# Side-chain swaps in an antibody against a DUF2249 protein

The target was a DUF2249 domain-containing protein from Actinomycetes: MLESGVARTDLDVRGLPRERRHALITAAVDALVPGEGFVLANDHDPVHLRTLLAERYPGQLTWEYLAEGPALWRVMIGRQACC

The starting antibody Fv, with heavy (HC) and light (LC) chains each numbered sequentially: VH: QVQLQQSGADLVRPGASVKLSCTASGFTLTFNAIHWVKQRPEQGLEWIGRIVPVLQTTKYAPKFQDKATLTADTSSNTAYLQLSSLTSEDTAVYYCGRSNFLDSWGQGTTLTVSS VL: DIVMTQSQKLMSTSVGDRVSITCKASQIVNKYLAWYQQKPGQSPKPLIYLASNRHTGVPDRFTGSGSGTDFTLTINNVQSDDLADYFCLQINSVPFTFGAGTKLELK

Co-folded model of the target and the binder:
């Protein structure tokens, strides 16, 4: 654990400009196959990103909050397993 | 122009190790999964594994778990396939490919393992 | 591992014909299926992704169809430039697995 509450395996985008964090997170989601996932570490509730990803992958993503602020938001983002 | 440029042909002895390279141009390695594929005439195309630099993760096909190591150097925009304990079964053409759909392929690297 | 079966290893055709190359998955792969063309001495060329979407620059005489386990690549109005090997690939599950290929030749 490099920082309190953030794991080394987290995709940590805190402090990045919006476009760069969207590019990194989209790249991570695009690399998943069904049944895979990663944890996003963000400095706010990524509601806009959730909407964009849901549009890109309709009905195919899972979204689970592991930490809900105020300074650290951790979200498990996954691709739904088949069936 | 999206391109993957692979290292040149190599001739190596059994028991050695080799490190094949795949340099991306026209896109950033960090934002893409990079896959490696082995091709032999009798066995066809075999998926070796995937590296996802943004997540710092790798996955390998079971038969390559103890043979292959995938790494990436994002500063040089280059992915690597290391093959260890080489045998004649490792003689093949090796390709790198971009994204899960392998929508861009390198030109291939011919590896020959010979006494 | 998901086995991808291309039941025909060799298909003979004539310029202008319509040919269909099949690929069957041993398990459901939904739409996570791609097709590639390969000519001797060349790397595979992407043709189709997500079962039915043509890659940029691929002529519309190439069409992909199917979902689940049964997939078809159809080439309408075969040209001499289309004589090559054709492979399917499933990307639903790791390890990714290829079909053994179908060679299309002139006869």
């Amino acid at each position: 654990m490099l920082e309190s509450g953030v794991a080394r395996t987290d995709l940590d985008v805190r402090g990045l400009p919006r476009e760069r964090r969207h590019a990194l997170i989209t790249a991570a989601v695009d690399a998943l196959v069904p049944g895979e996932g990663f944890v996003l570490a963000n400095d706010h509730d990524p509601v806009h990103l959730r909407t964009l990803l849901a549009e890109r992958y309709p009905g195919q993503l899972t979204w689970e909050y592991l930490a809900e602020g105020p300074a650290l938001w951790r979200v498990m983002i996954g691709r739904q397993a088949c069936c | 122009q999206v391109q993957l440029q692979q290292s040149g042909a190599d001739l190596v002895r059994p028991g050695a190790s080799v490190k094949l390279s795949c340099t991306a141009s026209g896109f950033t390695l960090t934002f893409n999964a990079i896959h490696w594929v082995k091709q032999r005439p009798e066995q066809g195309l075999e998926w070796i594994g995937r590296i996802v630099p943004v997540l710092q993760t790798t996955k390998y096909a079971p038969k390559f778990q103890d043979k292959a190591t995938l790494t990436a150097d994002t500063s040089s925009n280059t992915a690597y396939l290391q093959l260890s304990s080489l045998t004649s079964e490792d003689t093949a053409v090796y390709y790198c490919g971009r994204s899960n759909f392998l929508d861009s392929w390198g030109q291939g690297t011919t590896l020959t393992v010979s006494s | 591992d998901i086995v991808m079966t291309q039941s025909q290893k060799l298909m003979s055709t004539s310029v202008g014909d319509r040919v269909s190359i099949t690929c069957k998955a041993s398990q459901i792969v939904n739409k996570y299926l791609a097709w590639y063309q390969q000519k001797p001495g060349q790397s595979p060329k992407p043709l189709i992704y997500l079962a039915s979407n043509r890659h940029t620059g691929v002529p519309d005489r190439f069409t992909g169809s199917g979902s689940g386990t049964d997939f078809t690549l159809t080439i309408n109005n075969v040209q001499s430039d289309d004589l090559a090997d054709y492979f399917c690939l499933q990307i639903n599950s790791v390890p990714f697995t290829f079909g053994a290929g179908t060679k299309l030749e002139l006869k």

Nothing here was measured experimentally; all structures and binding effects were computed predictions.

## 1. HC L55G and LC Y32H

Making HC L55G and LC Y32H in the starting design, the first parent, sent predicted binding sharply down. HC L55 in CDR-H2 had rested against target A28 and F38, while LC Y32 in CDR-L1 had hydrogen-bonded to target Q60 and R79. The variant could not be placed reliably, so its contacts were unknown. Removing a nonpolar side chain or a hydroxyl could each have hurt.

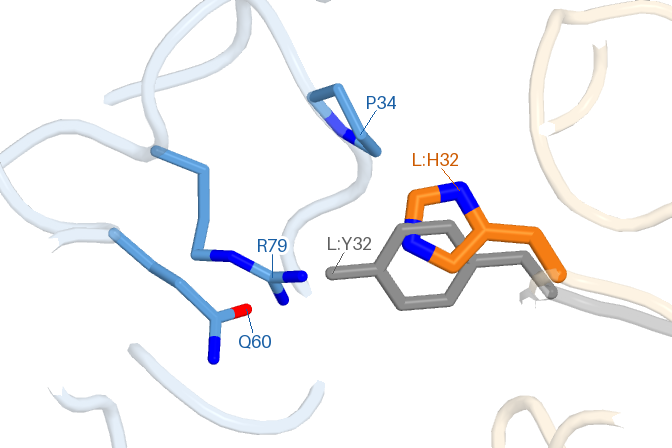
LC Y32H overlaid on the parent's pose, with the old side chain gray, the new one orange, and target P34, Q60 and R79 blue. Dashes in these pictures mark polar contacts in a single prediction; the text goes by what most predictions agree on, which may be fewer bonds.

## 2. HC R50H

HC R50H amounted to a large downgrade in predicted binding. This CDR-H2 arginine had formed a salt bridge with target E36, whereas histidine only grazed target A31 and V33. Shorter and mostly uncharged, histidine probably could not replace that pairing, and new packing between LC V94 and target V33 did not compensate.

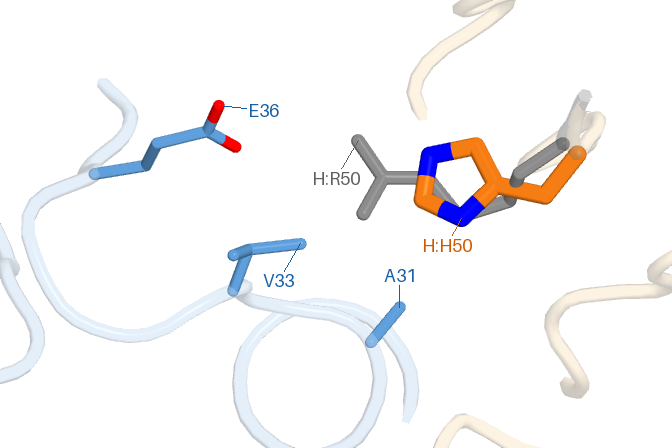
HC R50H beside target A31, V33 and E36.

## 3. HC F31G, HC V54W and LC F96W

The variant with HC F31G, HC V54W and LC F96W was expected to bind far less tightly than the parent. HC F31 in CDR-H1 and HC V54 in CDR-H2 had together covered target helix residues L24, A27 and A28, and LC F96 in CDR-L3 had met target V33. No dependable pose emerged. Lost packing at glycine and crowding by either tryptophan were plausible causes.

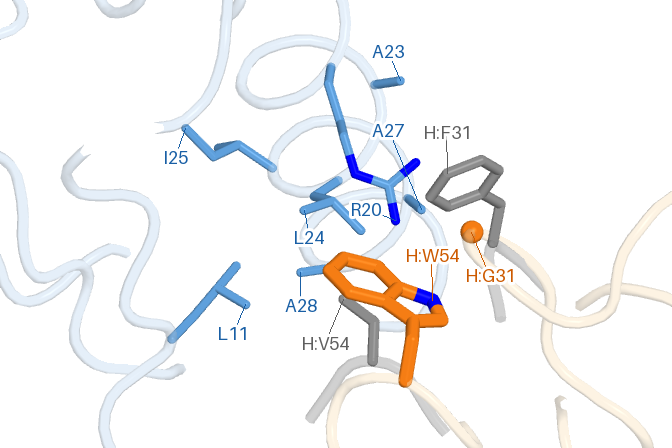
HC V54W and HC F31G overlaid on the parent's pose, near target residues including L24, A27 and A28.

## 4. LC N30S and LC V94L

The variant with LC N30S and LC V94L showed greatly improved predicted binding and became the parent. In CDR-L3, valine had only brushed target V33 and E36, but leucine packed against V33, perhaps through its longer nonpolar reach. In CDR-L1, serine lightly touched target C82 and C83, where asparagine had made no steady contact. HC A33 also gained packing with target A31. Neither swap was tested alone.

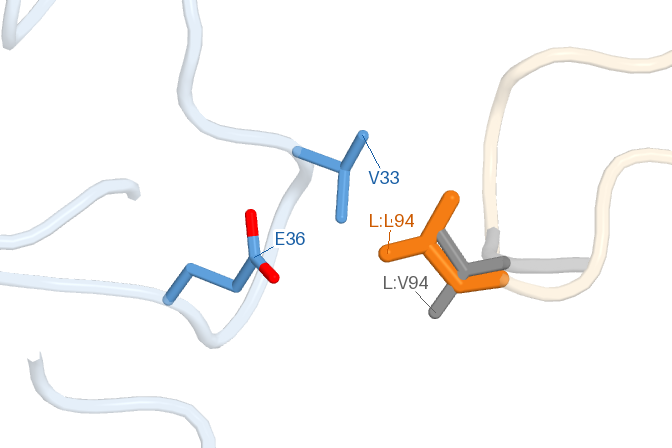
LC V94L beside target V33 and E36.

## 5. LC N92V

With LC N92V, predicted binding went up, and the swap was carried forward. This CDR-L3 asparagine had skimmed target V33, P34 and C82. Valine settled against target C82, as did LC Y32. A nonpolar side chain likely suited the fairly hydrophobic cysteine better than a polar amide had.

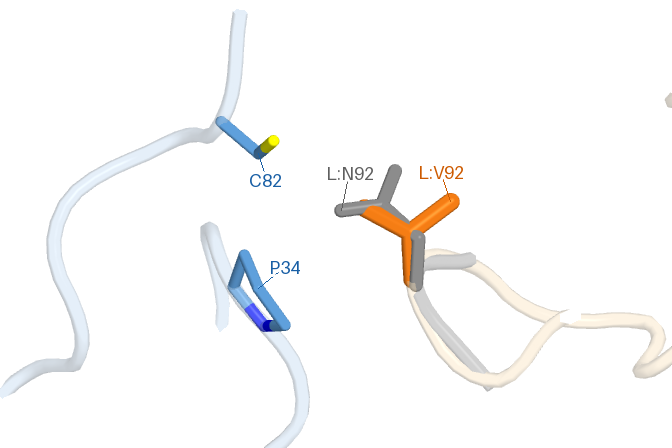
LC N92V beside target P34 and C82.

## 6. HC R50I and LC V92A

Together, HC R50I and LC V92A were a major downgrade to modelled binding. Isoleucine lost arginine's salt bridge to target E36 and its hydrogen bond to the target A31 backbone, while alanine still packed against target C82. The pose shifted, and a salt bridge from HC K59 to target E36 did not rescue it. Given trial 2, losing arginine seemed the likelier cause.

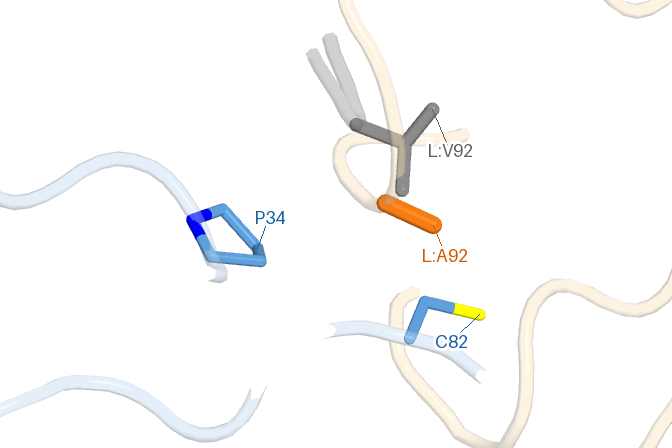
LC V92A beside target P34 and C82.

## 7. HC T30L, HC A33S and LC V92D

The variant with HC T30L, HC A33S and LC V92D was predicted to bind much less tightly than the parent. In CDR-H1, leucine gained packing with target L24, but serine scarcely met target A31. In a shifted pose, neither LC D92 nor LC Y32 packed against target C82. Placing polar or charged groups at two nonpolar contacts may have outweighed the gain.

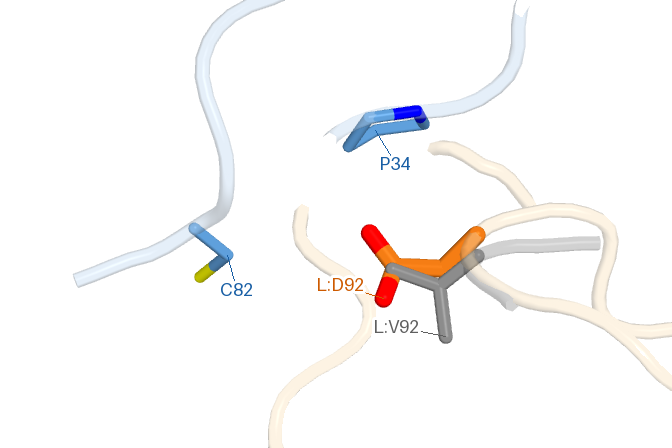
LC V92D beside target P34 and C82.

## 8. HC L55W and LC F96P

The variant with HC L55W and LC F96P showed greatly reduced computed binding. Leucine had fitted against target A28 and F38, and phenylalanine against target V33, but the new pose was too uncertain to read. Tryptophan may have been too bulky, or proline may have cost packing and distorted CDR-L3.

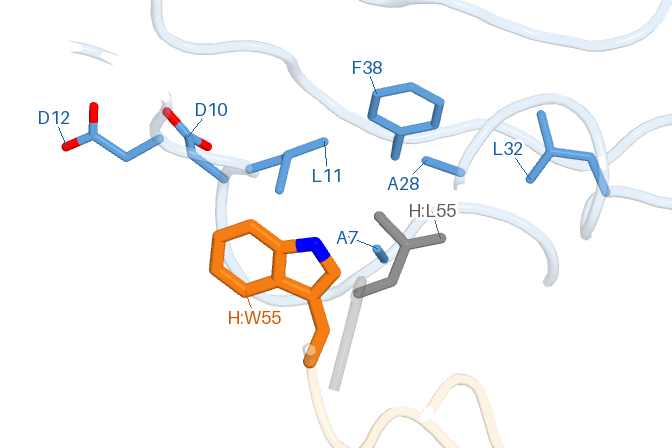
HC L55W overlaid on the parent's pose, near target residues including L11, A28 and F38.

## 9. HC F31G, HC N100M and LC Y32H

When HC F31G, HC N100M and LC Y32H were made together, predicted binding fell steeply. HC N100 in CDR-H3 had hydrogen-bonded to the backbone of target D30, A31 and L32. Methionine, lacking that side-chain amide, bonded only to target D30 through its own backbone and leaned on target D30, Y57 and R79 in a shifted pose. HC G31 traded helix packing for a backbone hydrogen bond to target R56, while LC H32 kept target P34 and R79 but lost Q60 and C82. No one swap could be blamed.

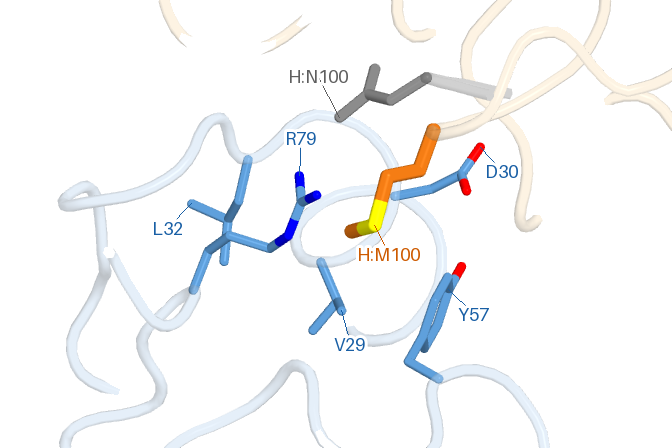
HC N100M, with the parent overlaid on the new pose, near target residues including D30, Y57 and R79.

## 10. HC L55P and LC L94V

Pairing HC L55P with the reversion LC L94V was a severe downgrade to predicted binding. Proline met target T9 instead of A28 and F38. The binder shifted, with HC F31 leaving target L24 and A27 and HC V52 leaving target A31. Because LC V94 still packed against target V33, a disturbed CDR-H2 seemed likely, though the reversion may also have contributed.

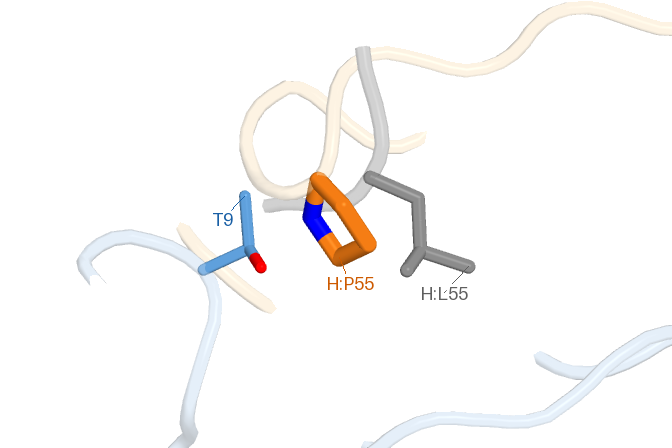
HC L55P near target T9, with the parent overlaid on the new pose.

## 11. HC F31V

The HC F31V variant was expected to bind about as well as the parent, and it was not carried forward. Valine kept the contact with target A27 while giving up target L24. Apparently the aromatic ring was dispensable here, and a smaller nonpolar group could serve.

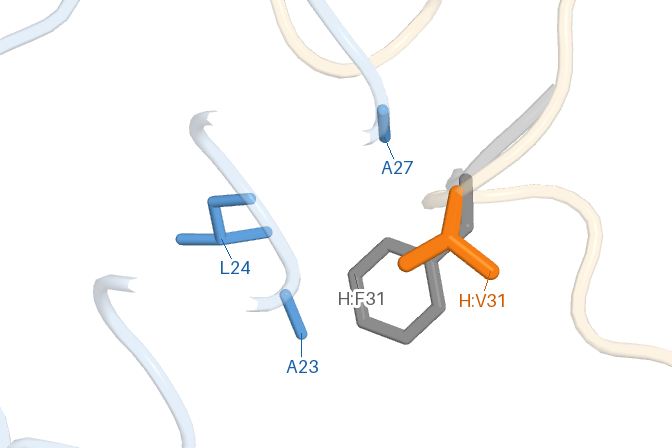
HC F31V beside target A23, L24 and A27.

## 12. HC F31L and HC A33S

The variant with HC F31L and HC A33S showed reduced predicted binding. In a shifted pose, leucine lay against target H22, A23 and T26, with a backbone hydrogen bond to target R56. Serine exchanged alanine's packing on target A31 for hydrogen bonds to target D30. Meanwhile, HC R50 lost its salt bridge to target E36, so the new bonds may have come at the expense of more useful contacts.

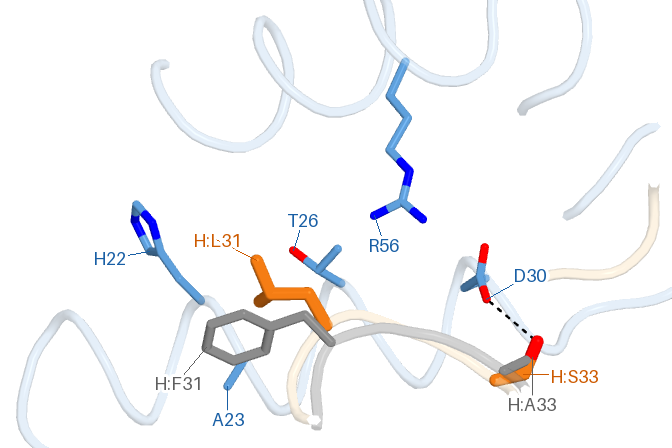
HC F31L and HC A33S, with the parent overlaid on the new pose, near target H22, A23, T26, D30 and R56.

## 13. HC V54W, HC N100M and LC I28W

Introducing HC V54W, HC N100M and LC I28W drove modelled binding far down. The pose moved, and HC W54 kept target L11 and A28 and reached F38, but lost L24 and A27. Methionine again failed to reproduce asparagine's bonds to target A31 and L32. In CDR-L1, LC W28 merely grazed target C82 and C83, whereas isoleucine had packed against C83. The extra bulk may have spoiled the fit at any of these sites.

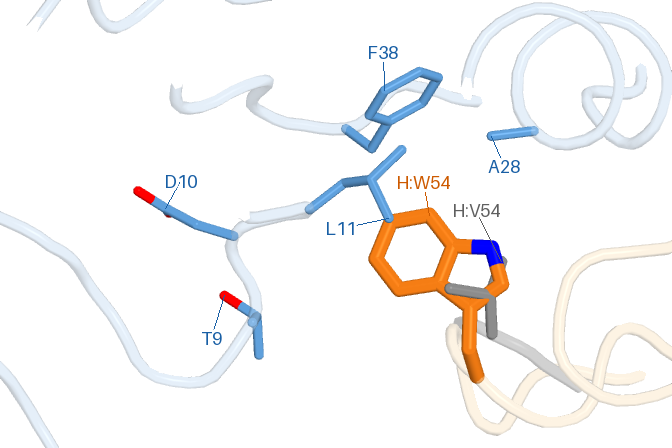
HC V54W, with the parent overlaid on the new pose, near target residues including L11, A28 and F38.

## 14. HC N100S and LC S30R

HC N100S with LC S30R came out as a downgrade to predicted binding. HC S100 kept a hydrogen bond to the target D30 backbone but lost those to A31 and L32, along with the packing on A31. LC R30 gained packing against target C82 and C83. The shorter serine probably gave up more than arginine added, although the swaps were not separated.

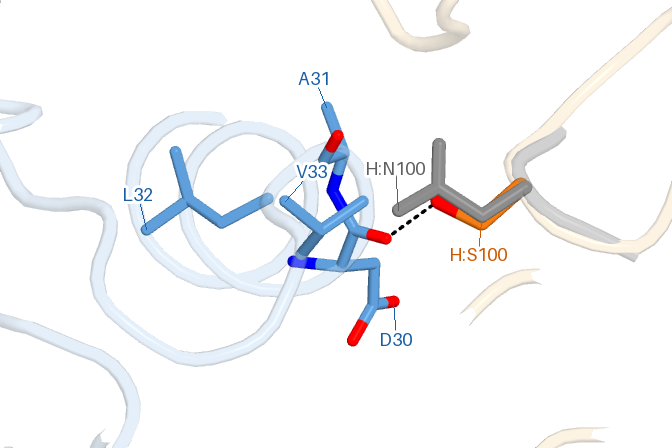
HC N100S beside target D30, A31, L32 and V33.

## 15. HC F31L, HC Q56R and LC V29I

The variant with HC F31L, HC Q56R and LC V29I was predicted to bind more tightly than the parent, and all three swaps were kept. Leucine held target L24 and A27 and added A23, unlike its placement in trial 12. In CDR-H2, HC R56 hydrogen-bonded to the target R8 backbone, where glutamine had lacked a steady partner. LC I29, like valine, only brushed target C83, and HC V54 lost target L11. The new HC contacts plausibly explained the gain, but no swap was isolated.

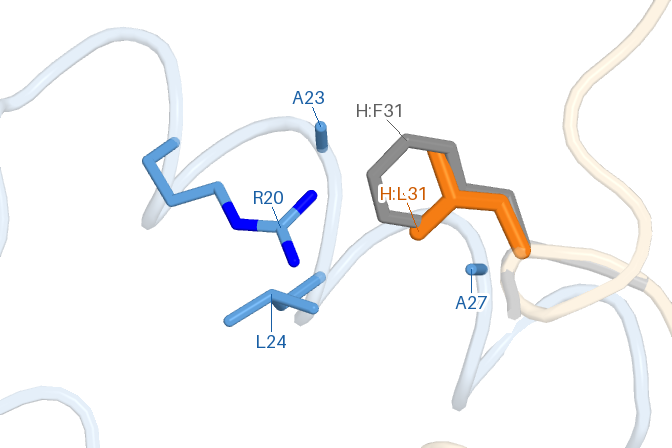
HC F31L beside target R20, A23, L24 and A27.

## The final design

The best design came from trial 15 and was predicted to bind far better than the start, with a confidently modelled interface. It carried HC F31L and Q56R, plus LC V29I, N30S, N92V and V94L.

Its sequence: VH: QVQLQQSGADLVRPGASVKLSCTASGFTLTLNAIHWVKQRPEQGLEWIGRIVPVLRTTKYAPKFQDKATLTADTSSNTAYLQLSSLTSEDTAVYYCGRSNFLDSWGQGTTLTVSS VL: DIVMTQSQKLMSTSVGDRVSITCKASQIISKYLAWYQQKPGQSPKPLIYLASNRHTGVPDRFTGSGSGTDFTLTINNVQSDDLADYFCLQIVSLPFTFGAGTKLELK

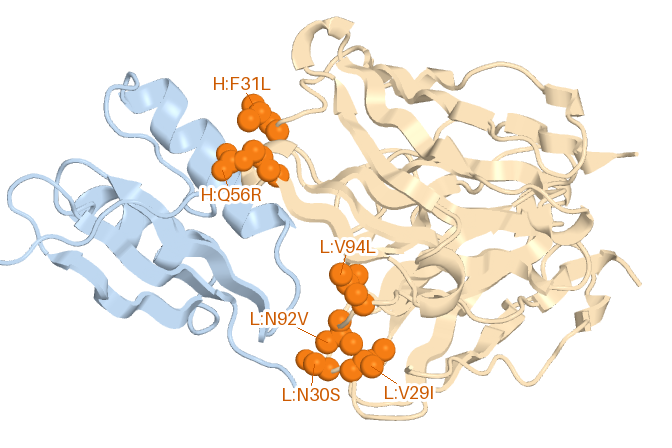
The final complex, with the target pale blue, the binder pale orange and side chains differing from the start as orange spheres.

## What this target wants from a binder

The predictions favored a few well-placed polar groups amid nonpolar packing. The polar anchors were the long, positive HC R50 at target E36, the amide of HC N100 along the target D30 to L32 backbone, and LC Y32 at target Q60 and R79, with HC R56 reaching target R8. Only HC R50 was tested alone.

Against the target helix and nearby F38, the favored designs used small or medium hydrophobic side chains: HC L31, A33, V52, V54 and L55. Phenylalanine or valine also served at HC 31. At target loop residues V33, C82 and C83, they used nonpolar LC I28, V92, L94 and F96, with the clearest evidence for LC V92.

The predictions argued against replacing HC R50. More tentatively, since these swaps came in combinations, they disfavored replacing HC N100 or LC Y32, putting polar groups at HC 33 or LC 92, and introducing glycine, proline or tryptophan where a nonpolar side chain already fitted.